# Fitting a nanobody to YhbY

An exposed isoleucine on a helix of the ribosome assembly RNA-binding protein YhbY sits at the centre of this site, ringed by the starting nanobody's hydrophobic side chains. However plausible they look, all structures and binding effects here are computed, not measured.

Target: MKLIAKQRQFLKGLGHSLKPVIQVGKDGLSESVLSSISKALDDHELIKINVLETADLDRKIAPQLLASAVNAEVVQTLGRKILLFRRNKKKPKIQLPDTPELKDTREK

Starting nanobody: QVQLQESGGGLVQAGGSLRLSCAASGNTSGLVFMGWYRQAPGKEREFVAGIVYDLLLYADSVKGRFTISRDNAKNTVYLQMNSLKPEDTAVYYCAAMLLSNLRTYWGQGTQVTVSS

Predicted complex (target, then binder):
């Protein structure tokens, strides 16, 4: 799901106070690290990841590499912290502003 | 292991064009990044352009002038460099990364020299 600018700004605001839930270190993006990230995205939709200096990942590509590996969107990059978003279509957690398709949610 | 073979460097006048190629061989299953870095004398190696999965990324200094592309059948990436400037003069290195170990593999480098 591609985020529009208003949704991106909304998620940045929500993410401001989040603590990193996963540290990416020397072992990089191993299968166990990616599985942990994917599970955290399922549970929370919006998570913060800290990429440690020891990860030996280029800061120009690391945000997109992480996001692509778990089918997420990069919401924000601030230093070594990366804010990722992935919609849980079965059990949505975060209500985004101006959502054009609300097929699985019934109001009223 | 992944081996990278660069080609296409050379001497060109400012405003001219060059096309770099980088072919990956060996165990290329699981390549998640292929791209180009450059290093001018006395400077740090810097990112130029790359493909992360299917997404194209460019350094600001080359955006609009350089185009990266890929031939999946040959595990080869190309860097089309147009409107070259003397400040593009550098050794250009191909780089690749595997998901399994996130190890960066480097080519030997190819010299690009842009004369004024």
């Amino acid at each position: 799901m591609k985020l529009i600018a208003k949704q991106r700004q909304f998620l940045k605001g929500l993410g401001h106070s989040l603590k990193p839930v996963i540290q990416v270190g020397k072992d990089g993006l191993s299968e166990s690290v990616l599985s942990s990230i994917s599970k955290a995205l399922d549970d929370h939709e919006l998570i913060k990841i800290n990429v440690l200096e020891t990860a030996d990942l280029d800061r120009k590509i690391a945000p997109q590499l992480l996001a692509s590996a778990v089918n997420a969107e990069v919401v924000q990059t601030l230093g070594r912290k990366i804010l990722l978003f992935r919609r849980n279509k079965k059990k949505p957690k975060i209500q985004l502003p101006d959502t054009p398709e609300l097929k699985d949610t019934r109001e009223k | 292991q992944v081996q990278l073979q660069e080609s296409g460097g050379g001497l060109v006048q400012a405003g001219g064009s060059l096309r770099l190629s980088c072919a990956a061989s060996g165990n290329t299953s699981g390549l998640v990044f292929m791209g180009w870095y450059r290093q001018a004398p006395g400077k740090e190696r810097e990112f130029v352009a790359g493909i992360v999965y299917d997404l194209l990324l460019y350094a600001d200094s080359v955006k609009g002038r350089f185009t990266i592309s890929r031939d999946n059948a040959k595990n080869t990436v190309y860097l089309q460099m147009n409107s070259l400037k003397p400040e593009d003069t550098a050794v250009y290195y191909c780089a690749a990364m595997l998901l399994s170990n996130l190890r960066t593999y480097w080519g030997q480098g190819t010299q690009v020299t842009v004369s004024s």

Numbering runs sequentially along each chain, without an antibody scheme. That isoleucine, target I61, meets binder F33, F47 and L57. Nearby, target L65 meets binder V32, V52 and Y53, while binder Y37 hydrogen-bonds to target D58. Every swap is in the binder, and each design is compared with the working design, the best so far.

## Design 1

Y53->S/L99->F changes a CDR2 tyrosine lying on target L65, S68 and A69, and a CDR3 leucine against target L34. The pair is predicted to destabilize the complex. No reliable pose emerges, so the lost ring is only a suspect.

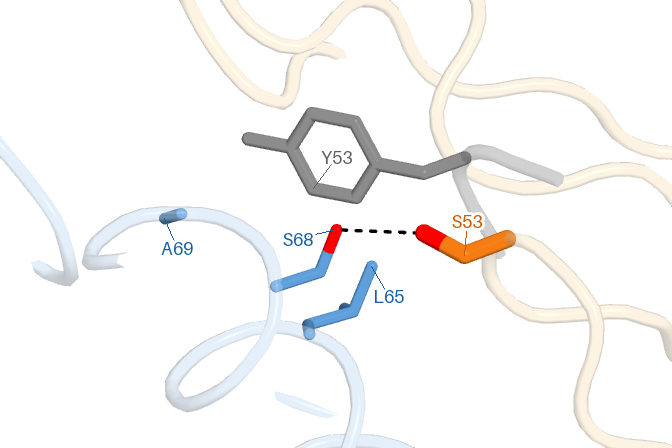
Y53->S by target L65, S68 and A69, with the old side chain gray, the new orange and the target blue. Each close-up shows one of several predicted models, with close polar atoms joined by dashes; the discussion ignores those that don't recur across predictions.

## Design 2

Y53->F/N101->G/L102->T revisits that tyrosine and alters CDR3, where N101 has no steady partner and L102 rests on target G28, L29 and L57. Together they are predicted to stabilize the complex, and all are carried forward. F53 keeps the tyrosine's contacts, suggesting the hydroxyl is dispensable. G101 grazes target L29 and S30, and T102 target D27 and D56, but no single swap can take credit.

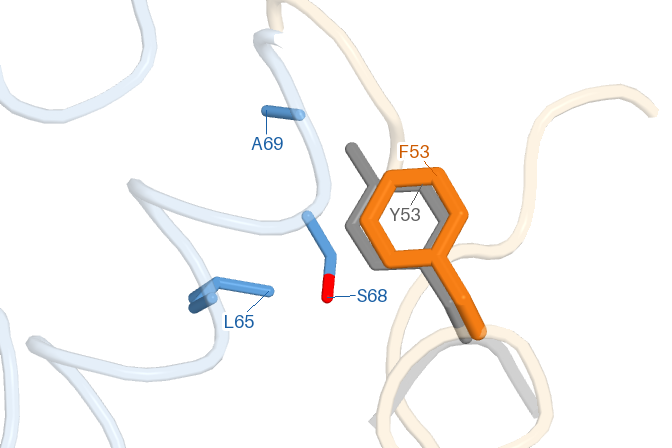
Y53->F beside target L65, S68 and A69.

## Design 3

F53->T/S100->D/T104->D replaces the ring on the helix, a serine brushing target L29, S30 and E31, and a threonine grazing target D56. Strong destabilization is predicted, with no dependable pose. Ring loss may contribute, as may repulsion between the new carboxylates and target E31 and D56.

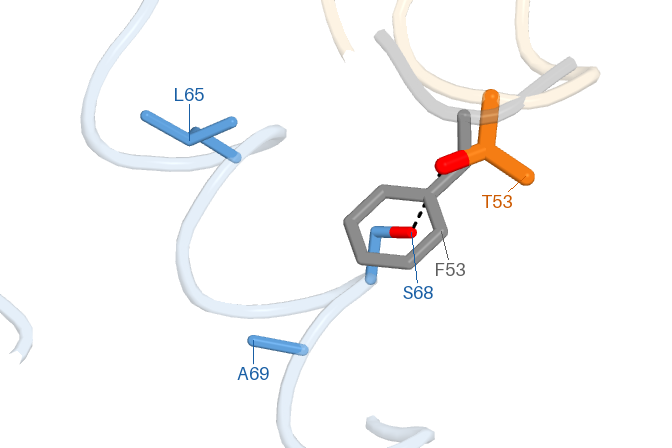
F53->T beside target L65, S68 and A69.

## Design 4

In F33->L/S100->N, the old CDR1 phenylalanine sits against target I61, and the serine skims target L29 to E31. This is predicted to destabilize the complex. L33 still reaches I61 and N100 adds a faint touch on target L34, so the contacts leave the loss unexplained.

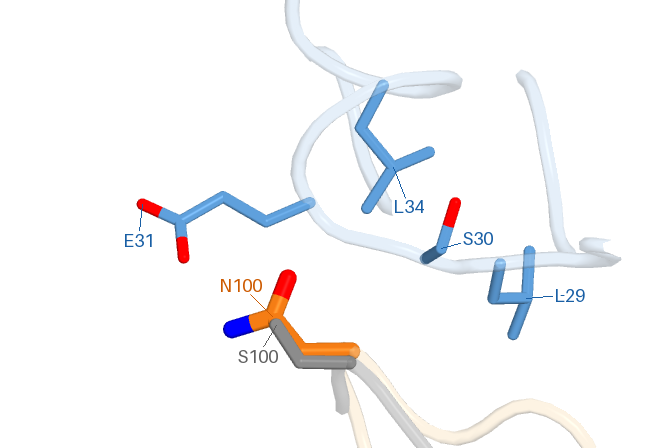
S100->N near target L29, S30, E31 and L34.

## Design 5

F53->R/L56->P/T102->V changes the ring over target L65, a leucine without steady contacts, and a threonine near target D27 and D56. The complex is predicted to be destabilized. R53 hydrogen-bonds to target S68 but leaves L65 and A69, probably a poor exchange for nonpolar cover. P56 stays unengaged, and V102 grazes target S30.

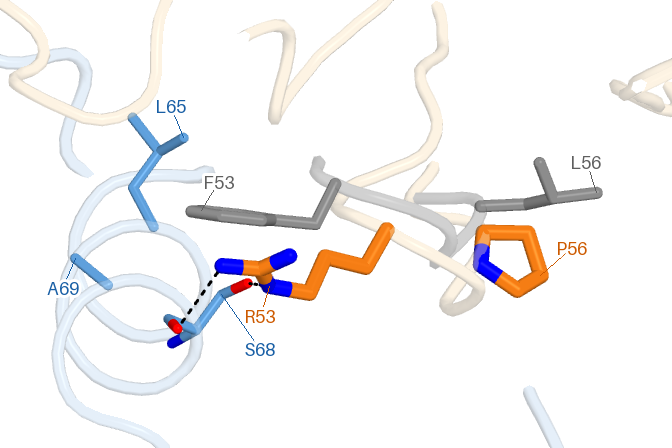
F53->R/L56->P with target L65, S68 and A69.

## Design 6

V32->D/V52->A/R103->P replaces valines on target L65, with V52 also meeting Q64, and an arginine just reaching target D56. These swaps are predicted to destabilize the complex severely. The pose is uncertain, but adding charge and removing bulk beside a leucine plausibly spoils hydrophobic packing.

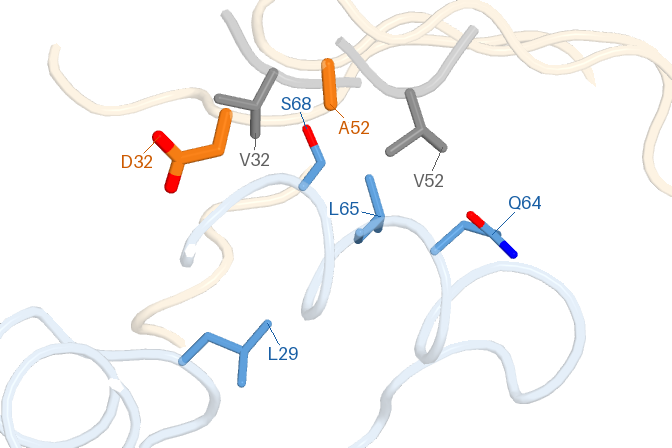
V32->D/V52->A with target L29, Q64, L65 and S68.

## Design 7

F53->S/T104->H takes the ring off target L65, S68 and A69 and changes the threonine near target D56. The prediction is a destabilized complex. S53 hydrogen-bonds to target S68 and H104 brushes I61; again, a polar bond seems not to repay lost packing.

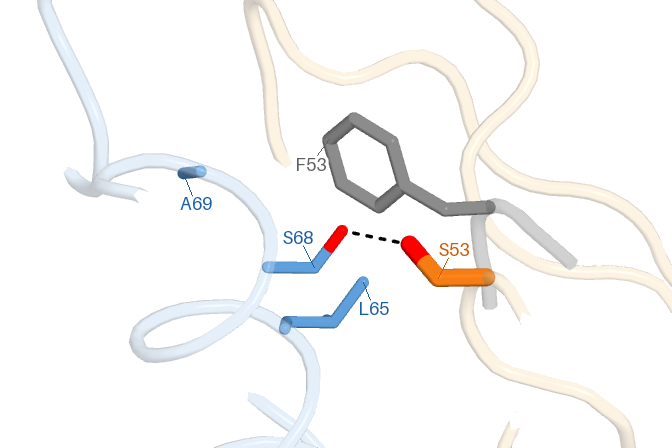
F53->S beside target L65, S68 and A69.

## Design 8

F33->W enlarges the ring against target I61. Alone, it is predicted to destabilize the complex greatly. No convincing pose remains, perhaps because the indole cannot fit between the two proteins.

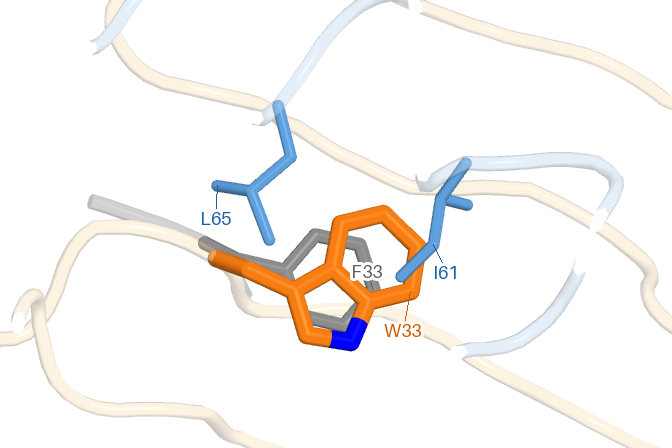
F33->W with target I61 and L65.

## Design 9

M97->S shortens a CDR3 side chain that leans on target L65. A large destabilization is predicted, and the binder cannot be placed reliably. The methionine probably fills a nonpolar space that serine leaves empty.

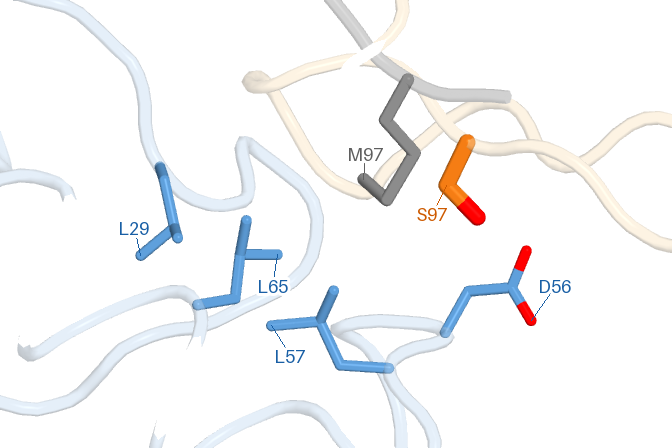
M97->S among target L29, D56, L57 and L65.

## Design 10

F53->R/S100->F exchanges the ring on target L65, S68 and A69 and the serine skimming L29 to E31. The combination is predicted to destabilize the complex. F100 settles against target E31 and L34, while R53 keeps only S68, so a loss at 53 may mask useful packing at 100.

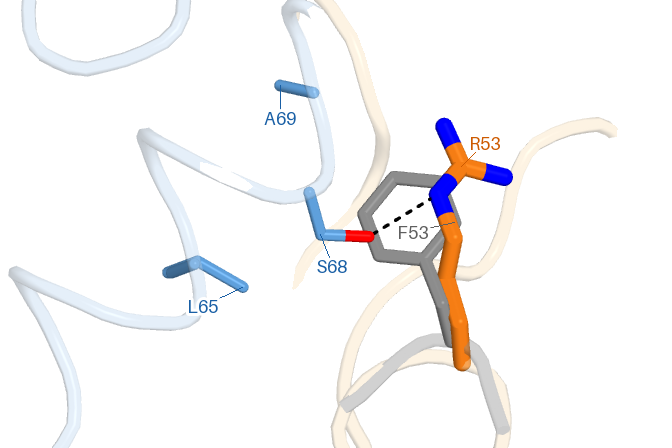
F53->R beside target L65, S68 and A69.

## Design 11

F53->S/S100->R/G101->I alters the same ring and serine, plus the glycine grazing target L29 and S30. Destabilization of the complex is predicted. S53 bonds to target S68, R100 lies along E31, and I101 finds no steady partner. The missing ring is a likely contributor, though it is not isolated.

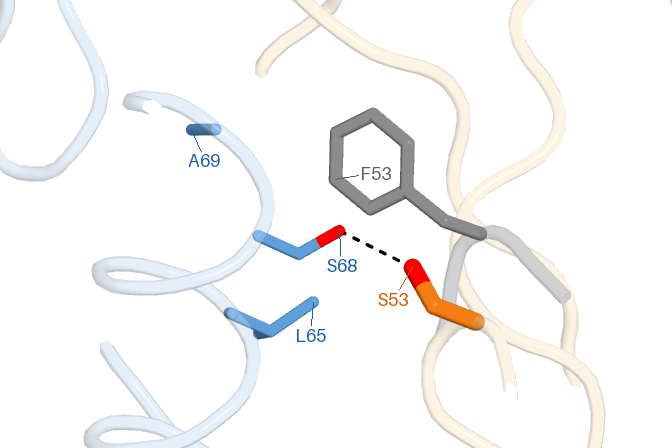
F53->S with target L65, S68 and A69.

## Design 12

F33->L/L55->F/R103->K changes residues touching target I61, Q64 and, lightly, D56, respectively. Predicted stability is essentially unchanged, and the working design stands. L33 and F55 keep those partners, K103 disengages, and binder Y37 gains target I61. The swaps may be individually neutral or may cancel.

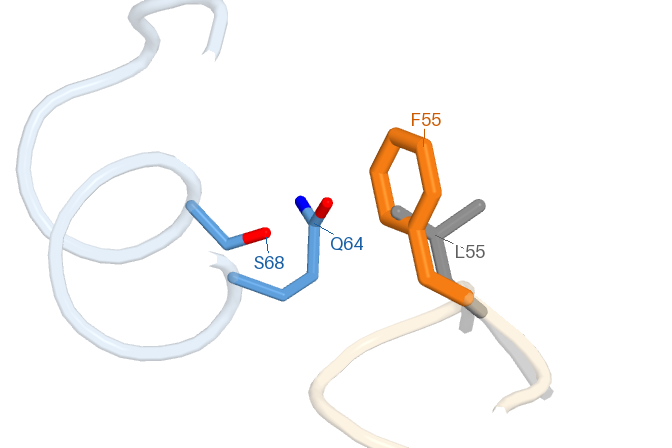
L55->F near target Q64 and S68.

## Design 13

V52->L/F53->H/L57->V reworks the CDR2 residues lining the target helix from I61 to A69. The complex is predicted to be about as stable, and the swaps are not kept. The binder docks differently: L52 meets target L34, V57 meets S68 and A69, and H53 lies on S30 and E31, bonding to the L29 backbone. This says little about histidine in the original pose.

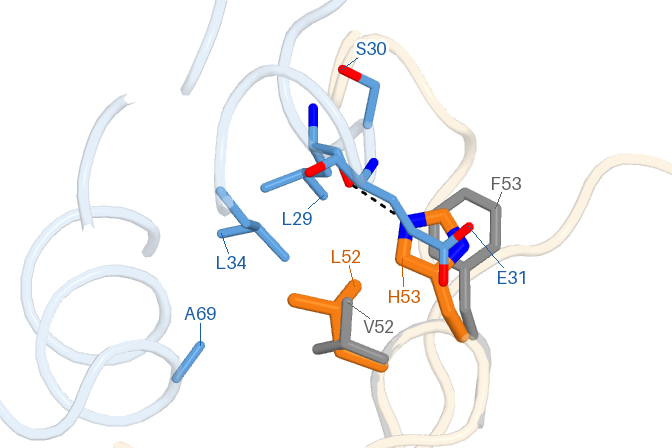
V52->L/F53->H, with the old binder laid onto the new pose, near target L29, S30, E31 and L34.

## Design 14

F33->W/L55->P changes the ring on target I61 and the leucine on target Q64. The pair is predicted to destabilize the complex sharply, leaving no trustworthy pose. Tryptophan did that alone in design 8, so proline's share is unknown.

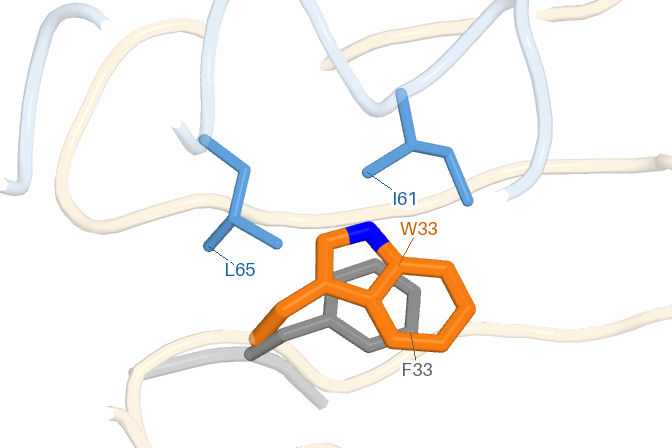
F33->W beside target I61 and L65.

## Design 15

L57->Y puts a ring where the binder's CDR2 leucine meets target I61. It is predicted to destabilize the complex markedly. Yet Y57 keeps I61 and adds target Q64, so the contacts offer no explanation; crowding is one possibility.

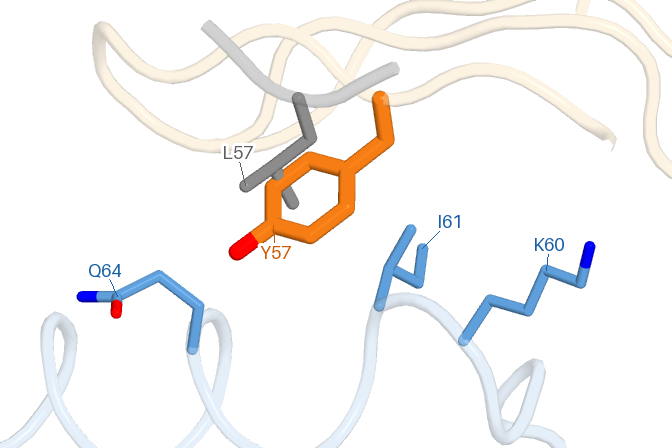
Binder L57->Y with target K60, I61 and Q64.

## Design 16

S100->Y replaces the serine that only skims target L29, S30 and E31. This swap is predicted to stabilize the complex strongly and joins the working design. Y100 rests on target E31 and L34, and its backbone hydrogen-bonds to that of target L29. The ring probably covers the leucine and the glutamate's methylenes while seating CDR3 against the target loop.

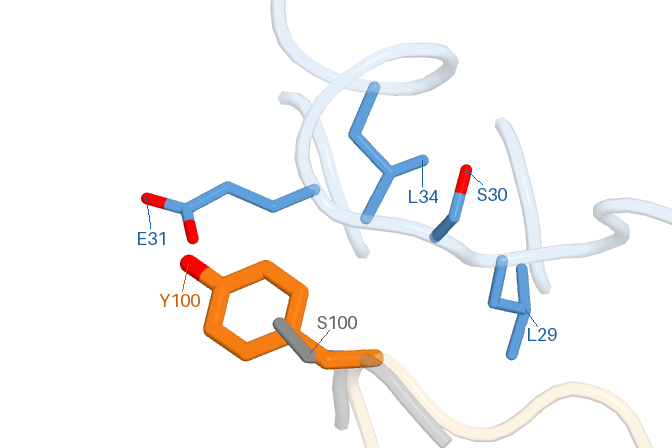
S100->Y near target L29, S30, E31 and L34.

## Design 17

L55->F/M97->Y changes the leucine on target Q64 and the methionine now touching target L57 and L65. The complex is predicted to be stabilized, and both swaps are kept. F55 stays on Q64, while Y97 retains the methionine's partners and adds target L29. Binder V52 gains target I61, and binder T104 shifts a hydrogen bond to the target D56 backbone. Better filling by Y97 is plausible, though neither swap is tested alone.

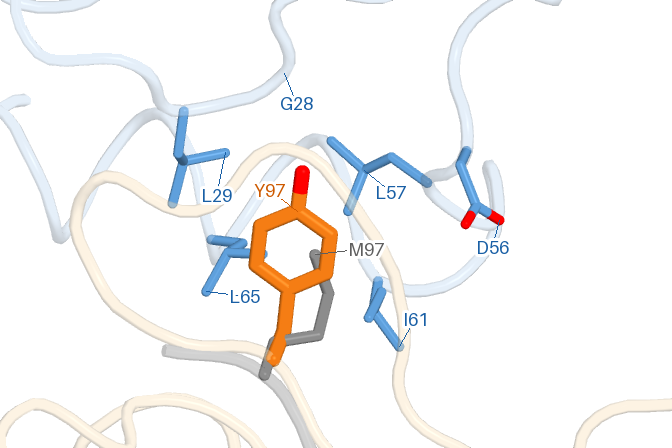
M97->Y among target L29, L57, I61 and L65.

## Design 18

F55->K puts a charge in place of the ring on target Q64. No appreciable change in stability is predicted, so F55 stays. K55 still lies against Q64, presumably through its methylenes, although binder V52 loses target I61.

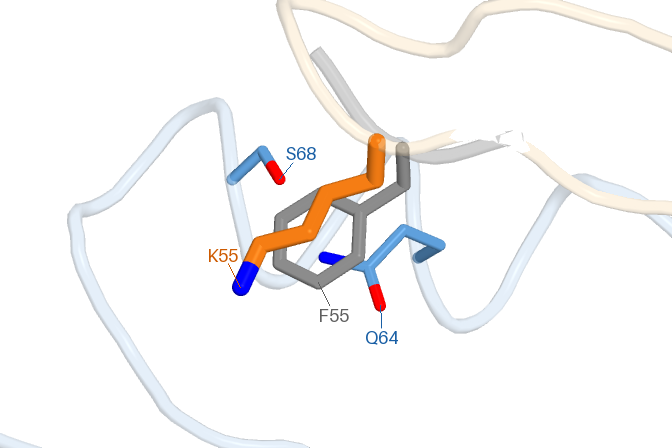
F55->K near target Q64 and S68.

## Design 19

F53->L/Y97->K/L98->R replaces both rings bordering target L65 and a leucine grazing target L29. The set is predicted to destabilize the complex heavily. L53 keeps only target S68, K97 only L65, and R98 has no steady contact, while binder Y100 loses its backbone bond. Thinner packing and a charge among leucines are likely causes.

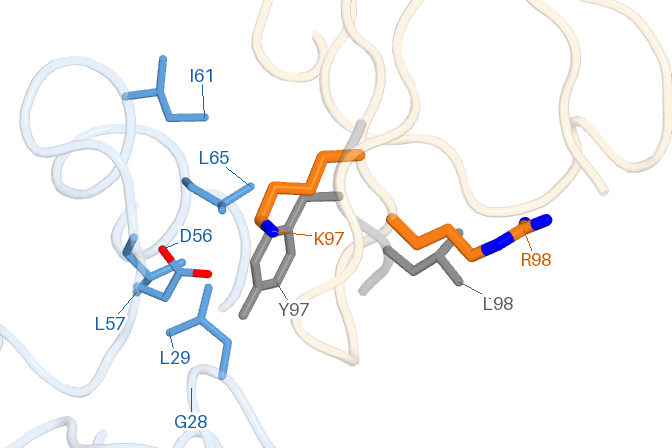
Y97->K/L98->R among target L29, L57, I61 and L65.

## What YhbY wants from a binder

Design 17 is the best overall, carrying Y53->F/L55->F/M97->Y/S100->Y/N101->G/L102->T. Its interface is confidently modelled, and its complex is predicted to be far more stable than the starting one.

Final nanobody: QVQLQESGGGLVQAGGSLRLSCAASGNTSGLVFMGWYRQAPGKEREFVAGIVFDFLLYADSVKGRFTISRDNAKNTVYLQMNSLKPEDTAVYYCAAYLLYGTRTYWGQGTQVTVSS

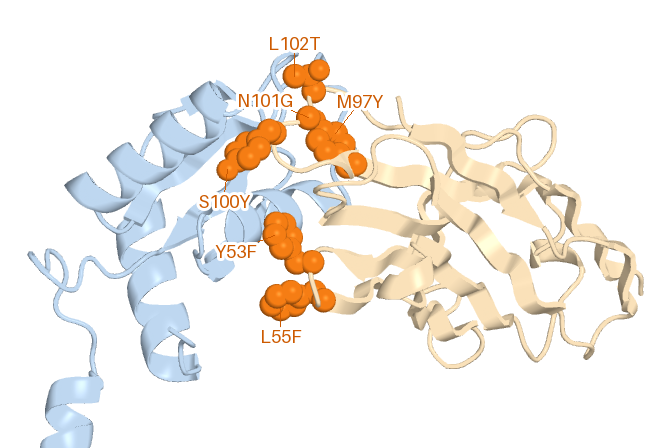
The final complex, with the target pale blue, the binder pale orange and side chains that differ from the start as orange spheres.

The predictions favor nonpolar cover over target L65 and its neighbours: valines at binder 32 and 52, an aromatic ring at 53, and a large uncharged residue such as tyrosine at 97. They also favor tyrosine at binder 100, the clearest single gain, lying on target E31 and L34 with its backbone bonded to target L29.

Around target I61 they favor the existing fit of binder F33, F47 and L57, with binder Y37 bonding to target D58 alongside. Binder 55 is more forgiving, accepting phenylalanine or lysine. The predictions argue against tryptophan at 33, tyrosine at 57 and serine at 97. Less directly, since those swaps come in combinations, they also disfavor charges beside target L65 and trading the ring at 53 for a hydrogen bond to target S68.